An isoleucine on a loop, just after an arginine and a proline, marked one end of the binding site on the target, an archaeal HTH hxlR-type domain-containing protein. From that loop the site ran across neighbouring strands to a helical surface rich in charged side chains.

Target sequence: MQHSHYDMETRKNSTCPVERTLYILRDVWTFMILRDLCTESRGFNQLKKSVEGISSRMLSEKLKFLEEEGILDRNVENSRPIRVTYTLTEKGKSLSTVVESMRTWGESWITPSGKNCDN

Starting design, a 73-residue minibinder: MSKEEKKYIIQEIFIQIINELRKIIRKMKKKAKKKGDKELYKKLDDIEIYLFVLEALADDEEFIEELLKIVEQ

Computed backbone of the complex, before any changes:
Amino acid sequence: MQHSHYDMETRKNSTCPVERTLYILRDVWTFMILRDLCTESRGFNQLKKSVEGISSRMLSEKLKFLEEEGILDRNVENSRPIRVTYTLTEKGKSLSTVVESMRTWGESWITPSGKNCDN
Amino acid sequence: MSKEEKKYIIQEIFIQIINELRKIIRKMKKKAKKKGDKELYKKLDDIEIYLFVLEALADDEEFIEELLKIVEQ
């Protein structure tokens, strides 16, 4: 196993604030989870359906990590039926501006050439 | 008791079991980290990840119905 390119502890402790932010925003799945939760709280299966291609294990890993970093909360709602939902904290909501800026920049400067022809 | 009430009870019990396991795992992770036992910490972290997957089954009606069938045998 090679670790030469990335070390999450190094990224988290970087003197560069952007690099510290990327410790949280580490991949496209994290971005999609945050975008979905910006609109409303969601259950695990709702998130799995909306974040295309993510496995249950990977989604669990992301949710656990985001909870540990204080980005989201896990809630067990006393409803009938019982619902387990994920909700952005204030820290998590504050990232929405960053995520939206990335979306806007990508929309302005990167034009998809085709949807199903590329690998 | 109605079928829907039975499903609610099974769902509640399942979630309670997952929550208690999560508490135990998190407590064991803290102890493993304090001792510097990195191998045990990673194993416990993996288990915690799967608890999230298992908890999601509480929202799966097919799964809850099968649990109810098993309990009523």

The binder's first helix lay against the target's loop at I82 and continued past R74 towards E67 and E68. Its second helix covered the target's F44 and the stretch from S56 to K64. A script chose the substitutions, and each mutant was made from and compared with the baseline, the best design up to that point. All structures, and all gains, losses and ties in binding, were computed estimates rather than measurements.

## Mutant 1: position 49

Upon substitution of I to F at position 49, the complex was predicted to form far less readily. The isoleucine, on the second helix, had nestled among target residues R57, S60, E61 and K64. With phenylalanine, the binder could not be placed reliably on the target. A rigid aromatic ring was probably too bulky for the space between those side chains.

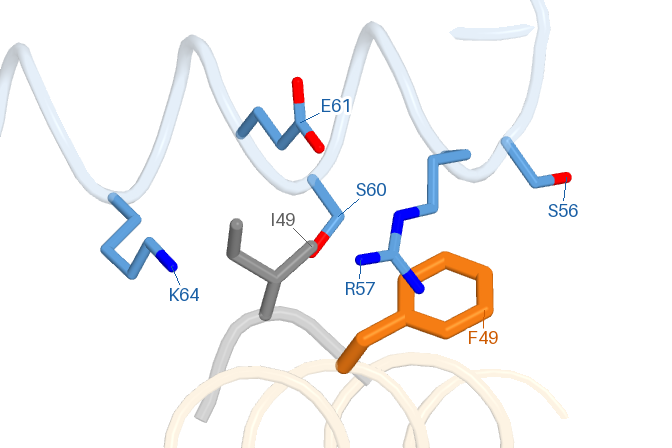
I to F at binder position 49, with the old side chain in gray, the new one in orange, and target residues S56, R57, S60, E61 and K64 in blue. Dashes in these pictures mark polar contacts in a single prediction; the text goes by what most predictions agree on, which may be fewer bonds.

## Mutant 2: position 52

Relative to the baseline, F to I at position 52 gave a better predicted binder. This second-helix phenylalanine had rested against the target's S60, L63, K64 and Y86. Isoleucine kept S60 and K64, gave up L63 and Y86, and reached the target's F44. Elsewhere, binder R22 exchanged its packing against target R74 for a salt bridge with E67, and binder I49 and V53 lost contacts with target S60.

A smaller hydrophobic side chain may have let the helix settle more comfortably. This mutant became the baseline.

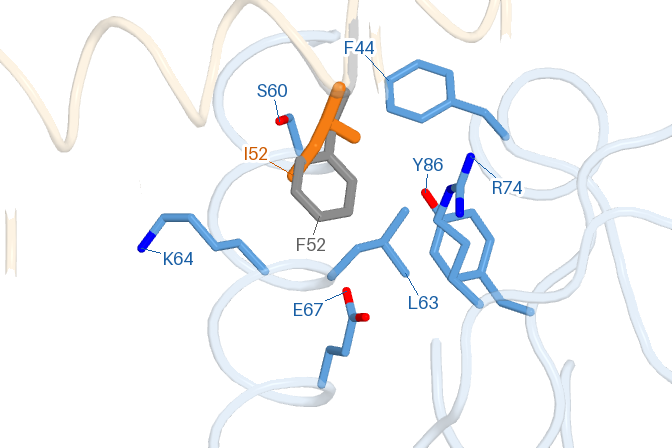
F to I at binder position 52, among target residues including F44, S60, L63, K64 and Y86.

## Mutant 3: positions 11 and 19

When Q to R at position 11 and N to Q at position 19 were set together against the baseline, predicted binding favored the baseline by a wide margin. On the first helix, Q11 had touched the target's P81 and I82 and hydrogen-bonded to the I82 backbone, while N19 had only grazed target R74 in the baseline model.

The mutant had no dependable bound arrangement. Arginine may have disrupted the fit against the loop, but the two substitutions could not be judged separately.

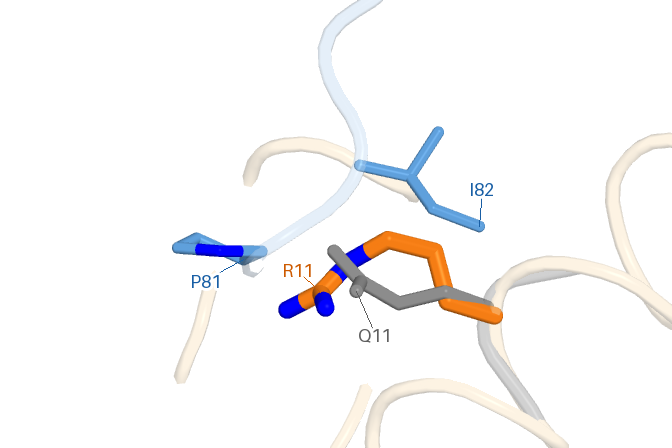
Q to R at binder position 11 beside target P81 and I82, with the mutant overlaid on the earlier design's pose.

## Mutant 4: positions 5 and 12

The combined effect of E to D at position 5 and E to K at position 12 on predicted affinity was beneficial. Both lay on the first helix. Binder E5 had made no lasting contact, whereas the shorter D5 formed a salt bridge with target R80. Binder K12 leaned on target I82 as the glutamate had, so that contact tolerated either charge.

The new salt bridge was a plausible source of the gain, though neither substitution was tested alone. Both were carried forward.

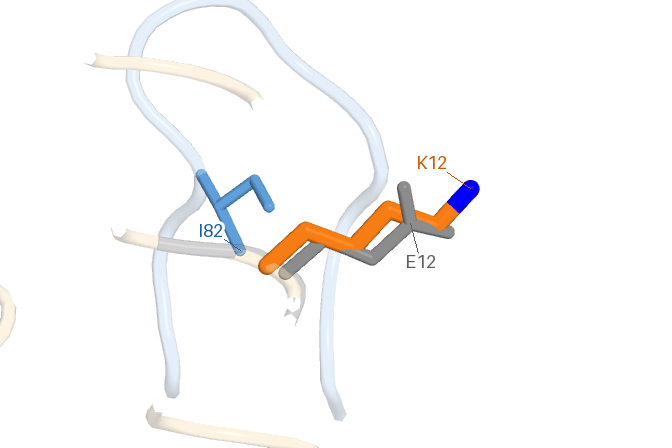
E to K at binder position 12, next to target I82.

## Mutant 5: position 46

In this binder, D to Y at position 46 reduced predicted binding. The aspartate, on the second helix, had formed a salt bridge with target R57. Tyrosine only brushed that arginine, and binder Y50 lost its hydrogen bond to it as well. The negative charge probably helped hold R57 where both binder residues could reach it. The aspartate was kept.

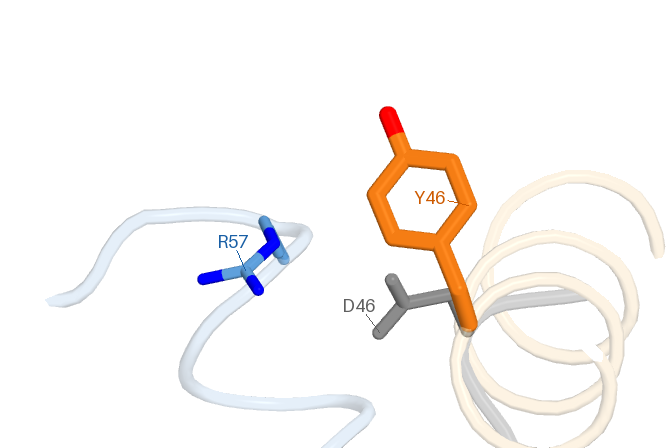
D to Y at binder position 46, with target R57.

## Mutant 6: position 56

The mutant carrying A to V at position 56 had lower computed affinity than the baseline. This second-helix alanine had sat against target F44, with a backbone hydrogen bond to target N45. Valine retained the F44 contact but lost the bond, suggesting that its branched side chain held the helix a little too far from the target.

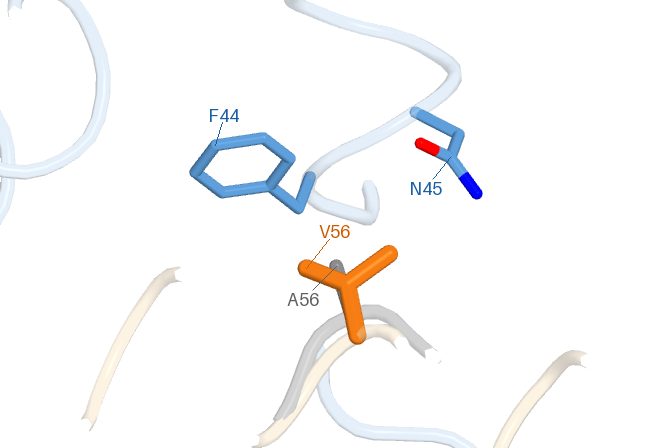
A to V at binder position 56, with target F44 and N45.

## Mutant 7: position 56

With A changed to R at position 56, the complex was expected to form less readily. Like valine, arginine still met target F44 while the backbone hydrogen bond to target N45 disappeared. The same loss with two chemically different side chains pointed to size as the likely problem.

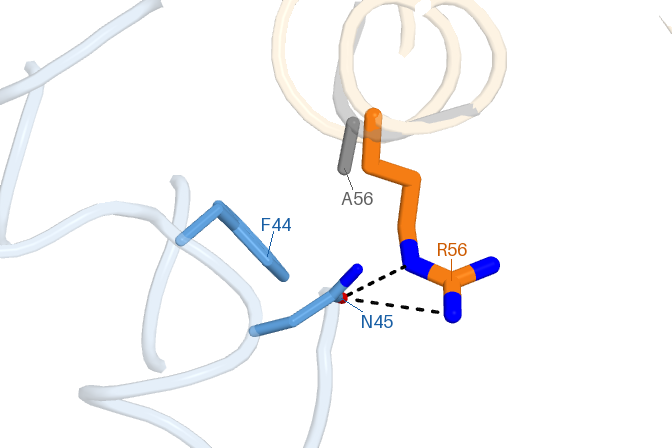
A to R at binder position 56, beside target F44 and N45.

## Mutant 8: position 49

Compared with the baseline, I to N at position 49 made a poorer predicted binder. Isoleucine had packed against the target's R57, E61 and K64, with a backbone hydrogen bond to S60. Asparagine kept only the E61 packing and added a hydrogen bond to K64. Binder D45 also gained a backbone hydrogen bond with target K64, but binder Y50 lost its hold on target R57.

Long charged side chains offer hydrocarbon stems to pack against, and the new polar bonds apparently could not replace a hydrophobic fit among them.

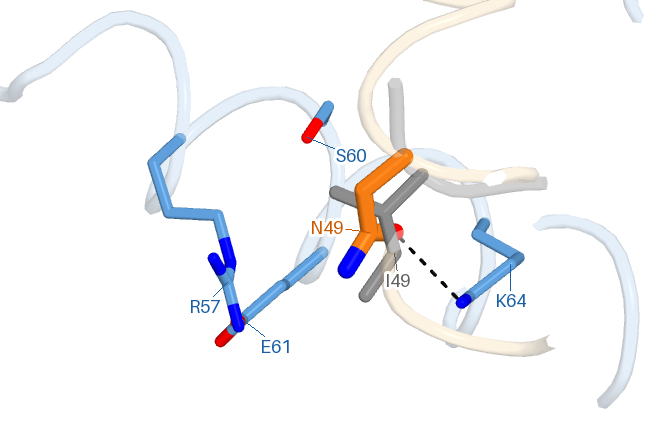
I to N at binder position 49, among target R57, S60, E61 and K64.

## Mutant 9: position 22

For R to S at position 22 versus the baseline, the advantage in modelled binding went to the baseline. The arginine had reached from the first helix to form a salt bridge with target E67, although it also lay near the positive charge of target R74. Serine made no persistent contact. The bridge seemed to be worth more than relief from that repulsion.

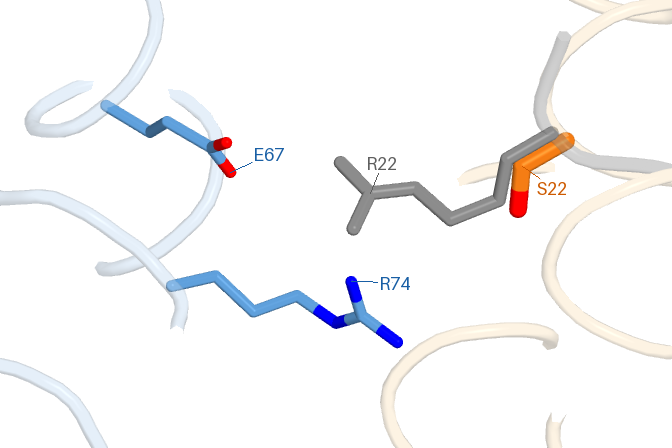
R to S at binder position 22, with target E67 and R74.

## Mutant 10: positions 29 and 49

Together, K to D at position 29 and I to R at position 49 had a detrimental effect on predicted affinity. Binder K29, on the first helix, had paired with target E68 while lying close to target K64. Aspartate replaced that salt bridge with a like-charge encounter with E68. Binder R49 packed against target S60 and E61 but brought its positive charge near target R57.

Binder D45 and E48 gained contacts with target K64, while binder Y50 stopped packing against target R57. Each substitution introduced a likely repulsion, and either or both could have caused the decline.

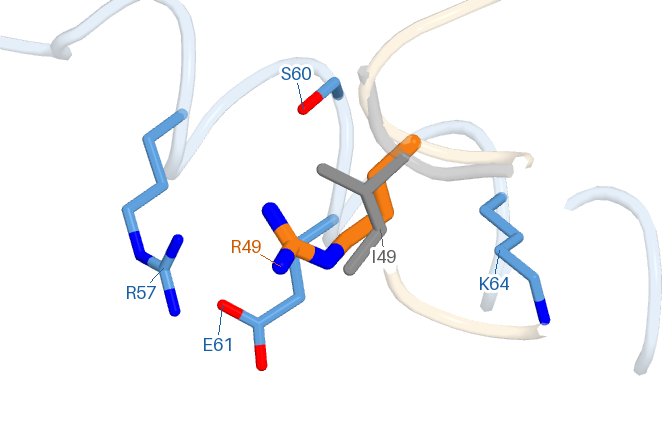
I to R at binder position 49, with target R57, S60, E61 and K64.

## Mutant 11: position 8

Substituting Y to Q at position 8 was predicted to weaken binding. The tyrosine, early in the first helix, had lain against R80 and I82 of the target's loop. Glutamine still touched I82 and made a hydrogen bond to the backbone of target S79, but no longer covered R80. A broad aromatic face probably suited this loop better than an added polar bond.

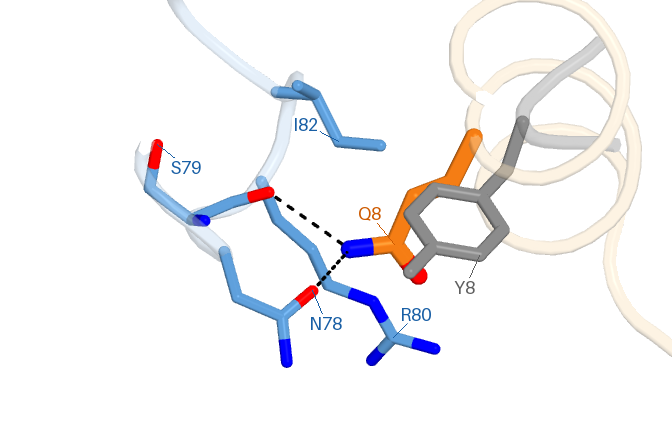
Y to Q at binder position 8, by target N78, S79, R80 and I82.

## Mutant 12: position 55

The mutant with E to K at position 55 had far lower predicted affinity than the baseline. From the second helix, the glutamate had formed a salt bridge with R74 and packed against V84, both on the target's strands. No trustworthy placement of the binder emerged with lysine. The reversal presumably turned attraction to target R74 into repulsion.

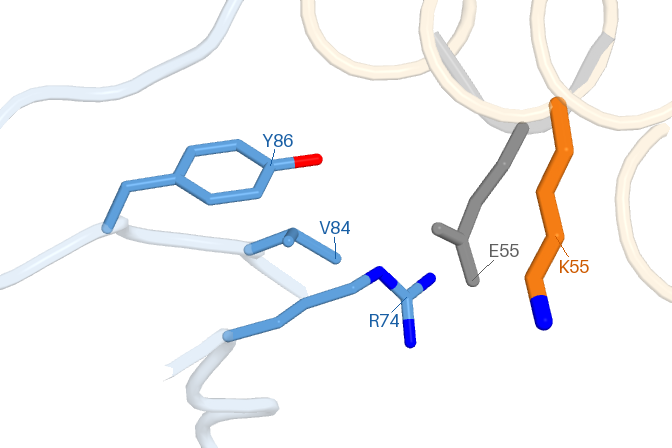
E to K at binder position 55, with target R74, V84 and Y86.

## Mutant 13: position 8

Upon substitution of Y to A at position 8, the modelled complex formed far less readily. Alanine lost the tyrosine's contact with target R80 and scarcely reached target I82, and binder I15 also came away from I82. The order of tyrosine, then glutamine, then alanine suggested that the design suffered more as this position covered less of the loop.

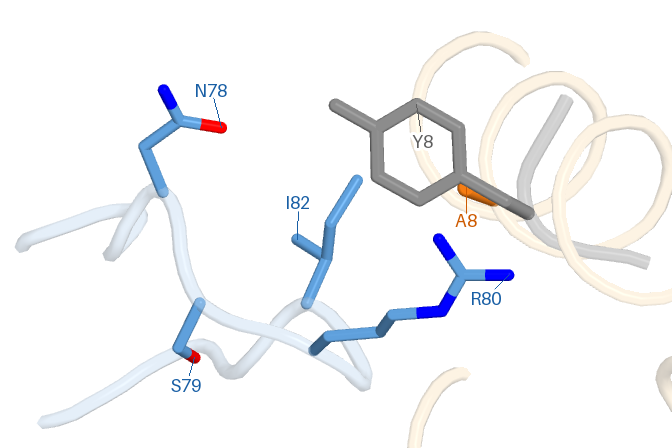
Y to A at binder position 8, by target N78, S79, R80 and I82.

## Mutant 14: position 19

Relative to the baseline, N to T at position 19 produced a better predicted binder. In the current baseline, this first-helix asparagine hydrogen-bonded to target R74, and threonine did the same. The only added contact was some distance away, where binder D45 packed against target K64, so the contacts did not clearly explain the gain. The threonine joined the baseline.

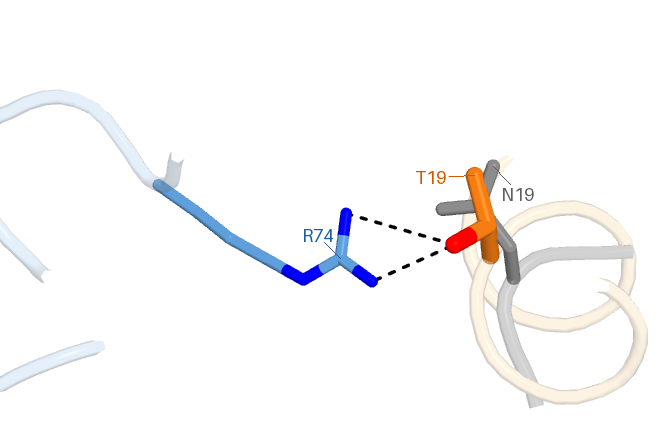
N to T at binder position 19, next to target R74.

## Mutant 15: position 56

Comparing A to G at position 56 with the baseline, computed binding favored the baseline. Glycine preserved the backbone hydrogen bond to target N45 but had no methyl group to set against target F44. Binder Y8 gained a hydrogen bond to target N78, and binder D45 lost its packing against target K64. Of the residues tried at position 56, only alanine engaged both F44 and N45, which probably explained its advantage.

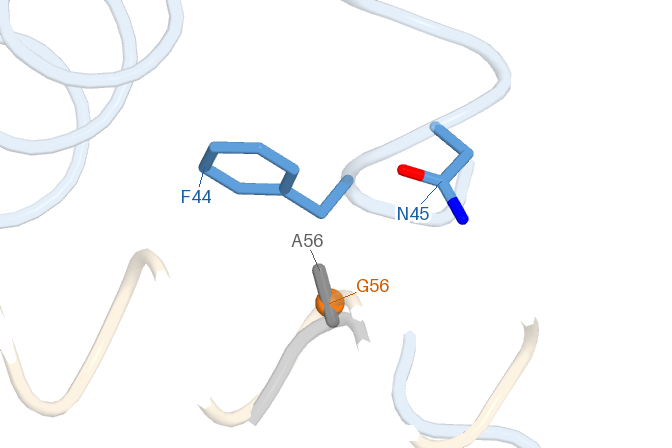
A to G at binder position 56, with target F44 and N45.

## Mutant 16: position 52

The effect of I to W at position 52 on predicted affinity was strongly detrimental. Tryptophan kept the target's S60 and K64 and spread onto L63, E67 and Y86, but lost F44. Binder R22 and E55 gained packing against target R74, and binder Y8 bonded to target N78. Meanwhile, binder I49 lost its backbone hydrogen bond to target S60, and binder D45 its packing against target K64.

The ring's contacts resembled those of the original phenylalanine. Both aromatics touched more of the target than isoleucine yet fared worse, perhaps because their bulk kept the helix from seating well.

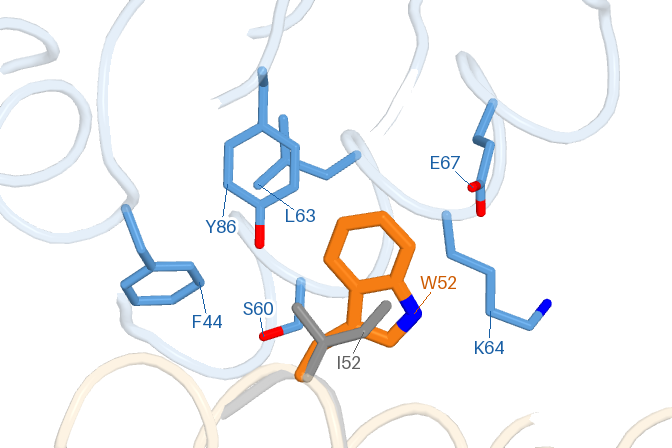
I to W at binder position 52, among target F44, S60, L63, K64, E67 and Y86.

## Mutant 17: positions 15 and 46

In this binder, I to F at position 15 combined with D to E at position 46 greatly reduced predicted binding. The first-helix isoleucine had fitted against the target's hydrophobic V76, I82 and V84, and phenylalanine lost V76. Binder E46 maintained the salt bridge with target R57, and binder Y8 gained a hydrogen bond to target N78.

These modest changes did not account for so large a drop. An ill-fitting ring, a longer acidic side chain or both may have been responsible.

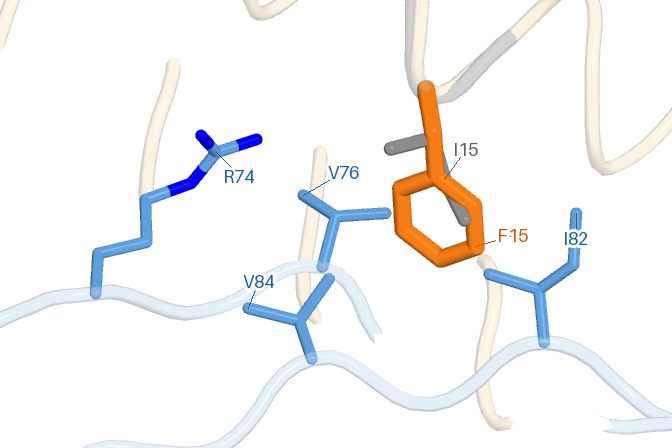
I to F at binder position 15, with target R74, V76, I82 and V84.

## Mutant 18: position 22

With R to M at position 22, expected affinity was lower than the baseline's. Methionine packed against target R74 without the arginine's charge conflict, but could not form the salt bridge with target E67. Both a short and a long neutral side chain had now fallen short here, supporting the inference that the positive charge mattered.

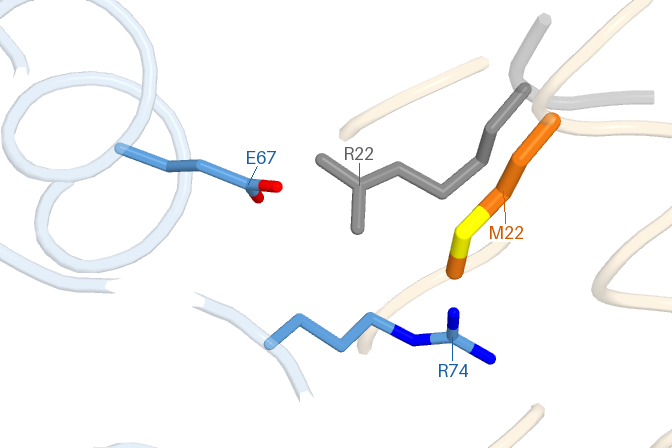
R to M at binder position 22, with target E67 and R74.

## Mutant 19: position 15

After substitution of I to V at position 15, the complex was predicted to form about as readily as before. Valine stayed against target V76 and V84 but no longer reached target I82. That contact appeared dispensable, possibly because other first-helix residues also covered I82. The baseline kept its isoleucine.

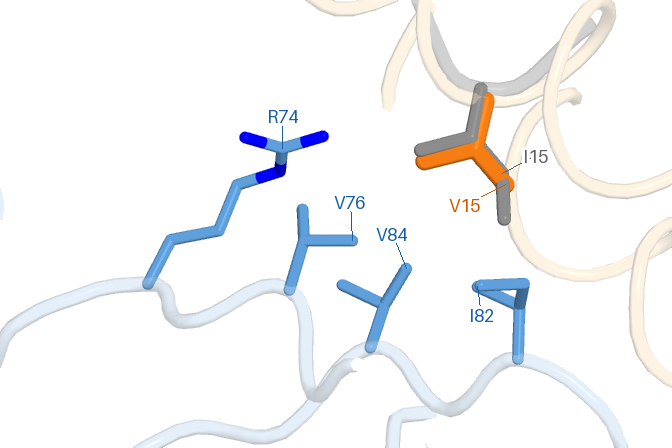
I to V at binder position 15, with target R74, V76, I82 and V84.

## The final design

The best design overall was mutant 14, which combined E to D at position 5, E to K at position 12, N to T at position 19 and F to I at position 52. It was predicted to bind far better than the starting design, and its interface was modelled with confidence.

Final sequence: MSKEDKKYIIQKIFIQIITELRKIIRKMKKKAKKKGDKELYKKLDDIEIYLIVLEALADDEEFIEELLKIVEQ

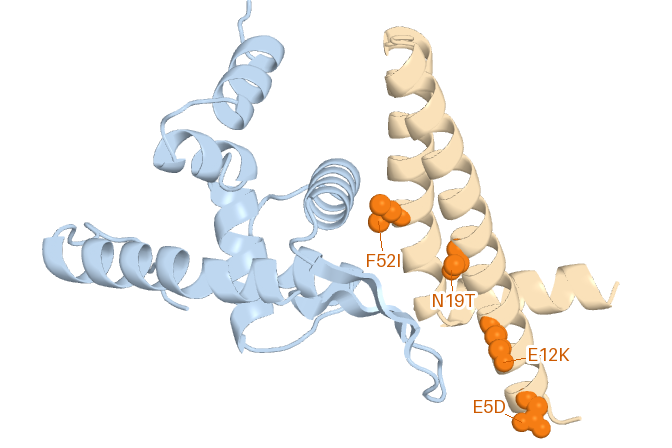
The whole final complex, with the target in pale blue, the binder in pale orange and the side chains that differ from the start as orange spheres.

## What the predictions favored

On the binder's second helix, the predictions favored compact hydrophobic side chains: isoleucine at position 49 among the target's R57, E61 and K64, isoleucine at 52 reaching target F44, and alanine at 56 beside target F44 and N45. On the first helix, they favored tyrosine at 8 over the target's R80 and I82, isoleucine or valine at 15 against target V76 and V84, and threonine at 19 bonded to target R74. Binder Q11 held the loop backbone, though it was never varied alone.

Around this packing, the favored designs matched the target's charges, with binder D46 facing target R57, binder E55 facing target R74, and binder R22 facing target E67. Binder D5, bridging to target R80, and binder K12 were favored as a pair.

The predictions argued against aromatic rings at binder positions 49 and 52, a polar residue at 49, anything larger or smaller than alanine at 56, and a smaller side chain at 8. They also disfavored removing the charge at 22 or 46, and especially reversing it at 55. On this target, side chains of suitable size and charge appeared to matter more than extra contacts.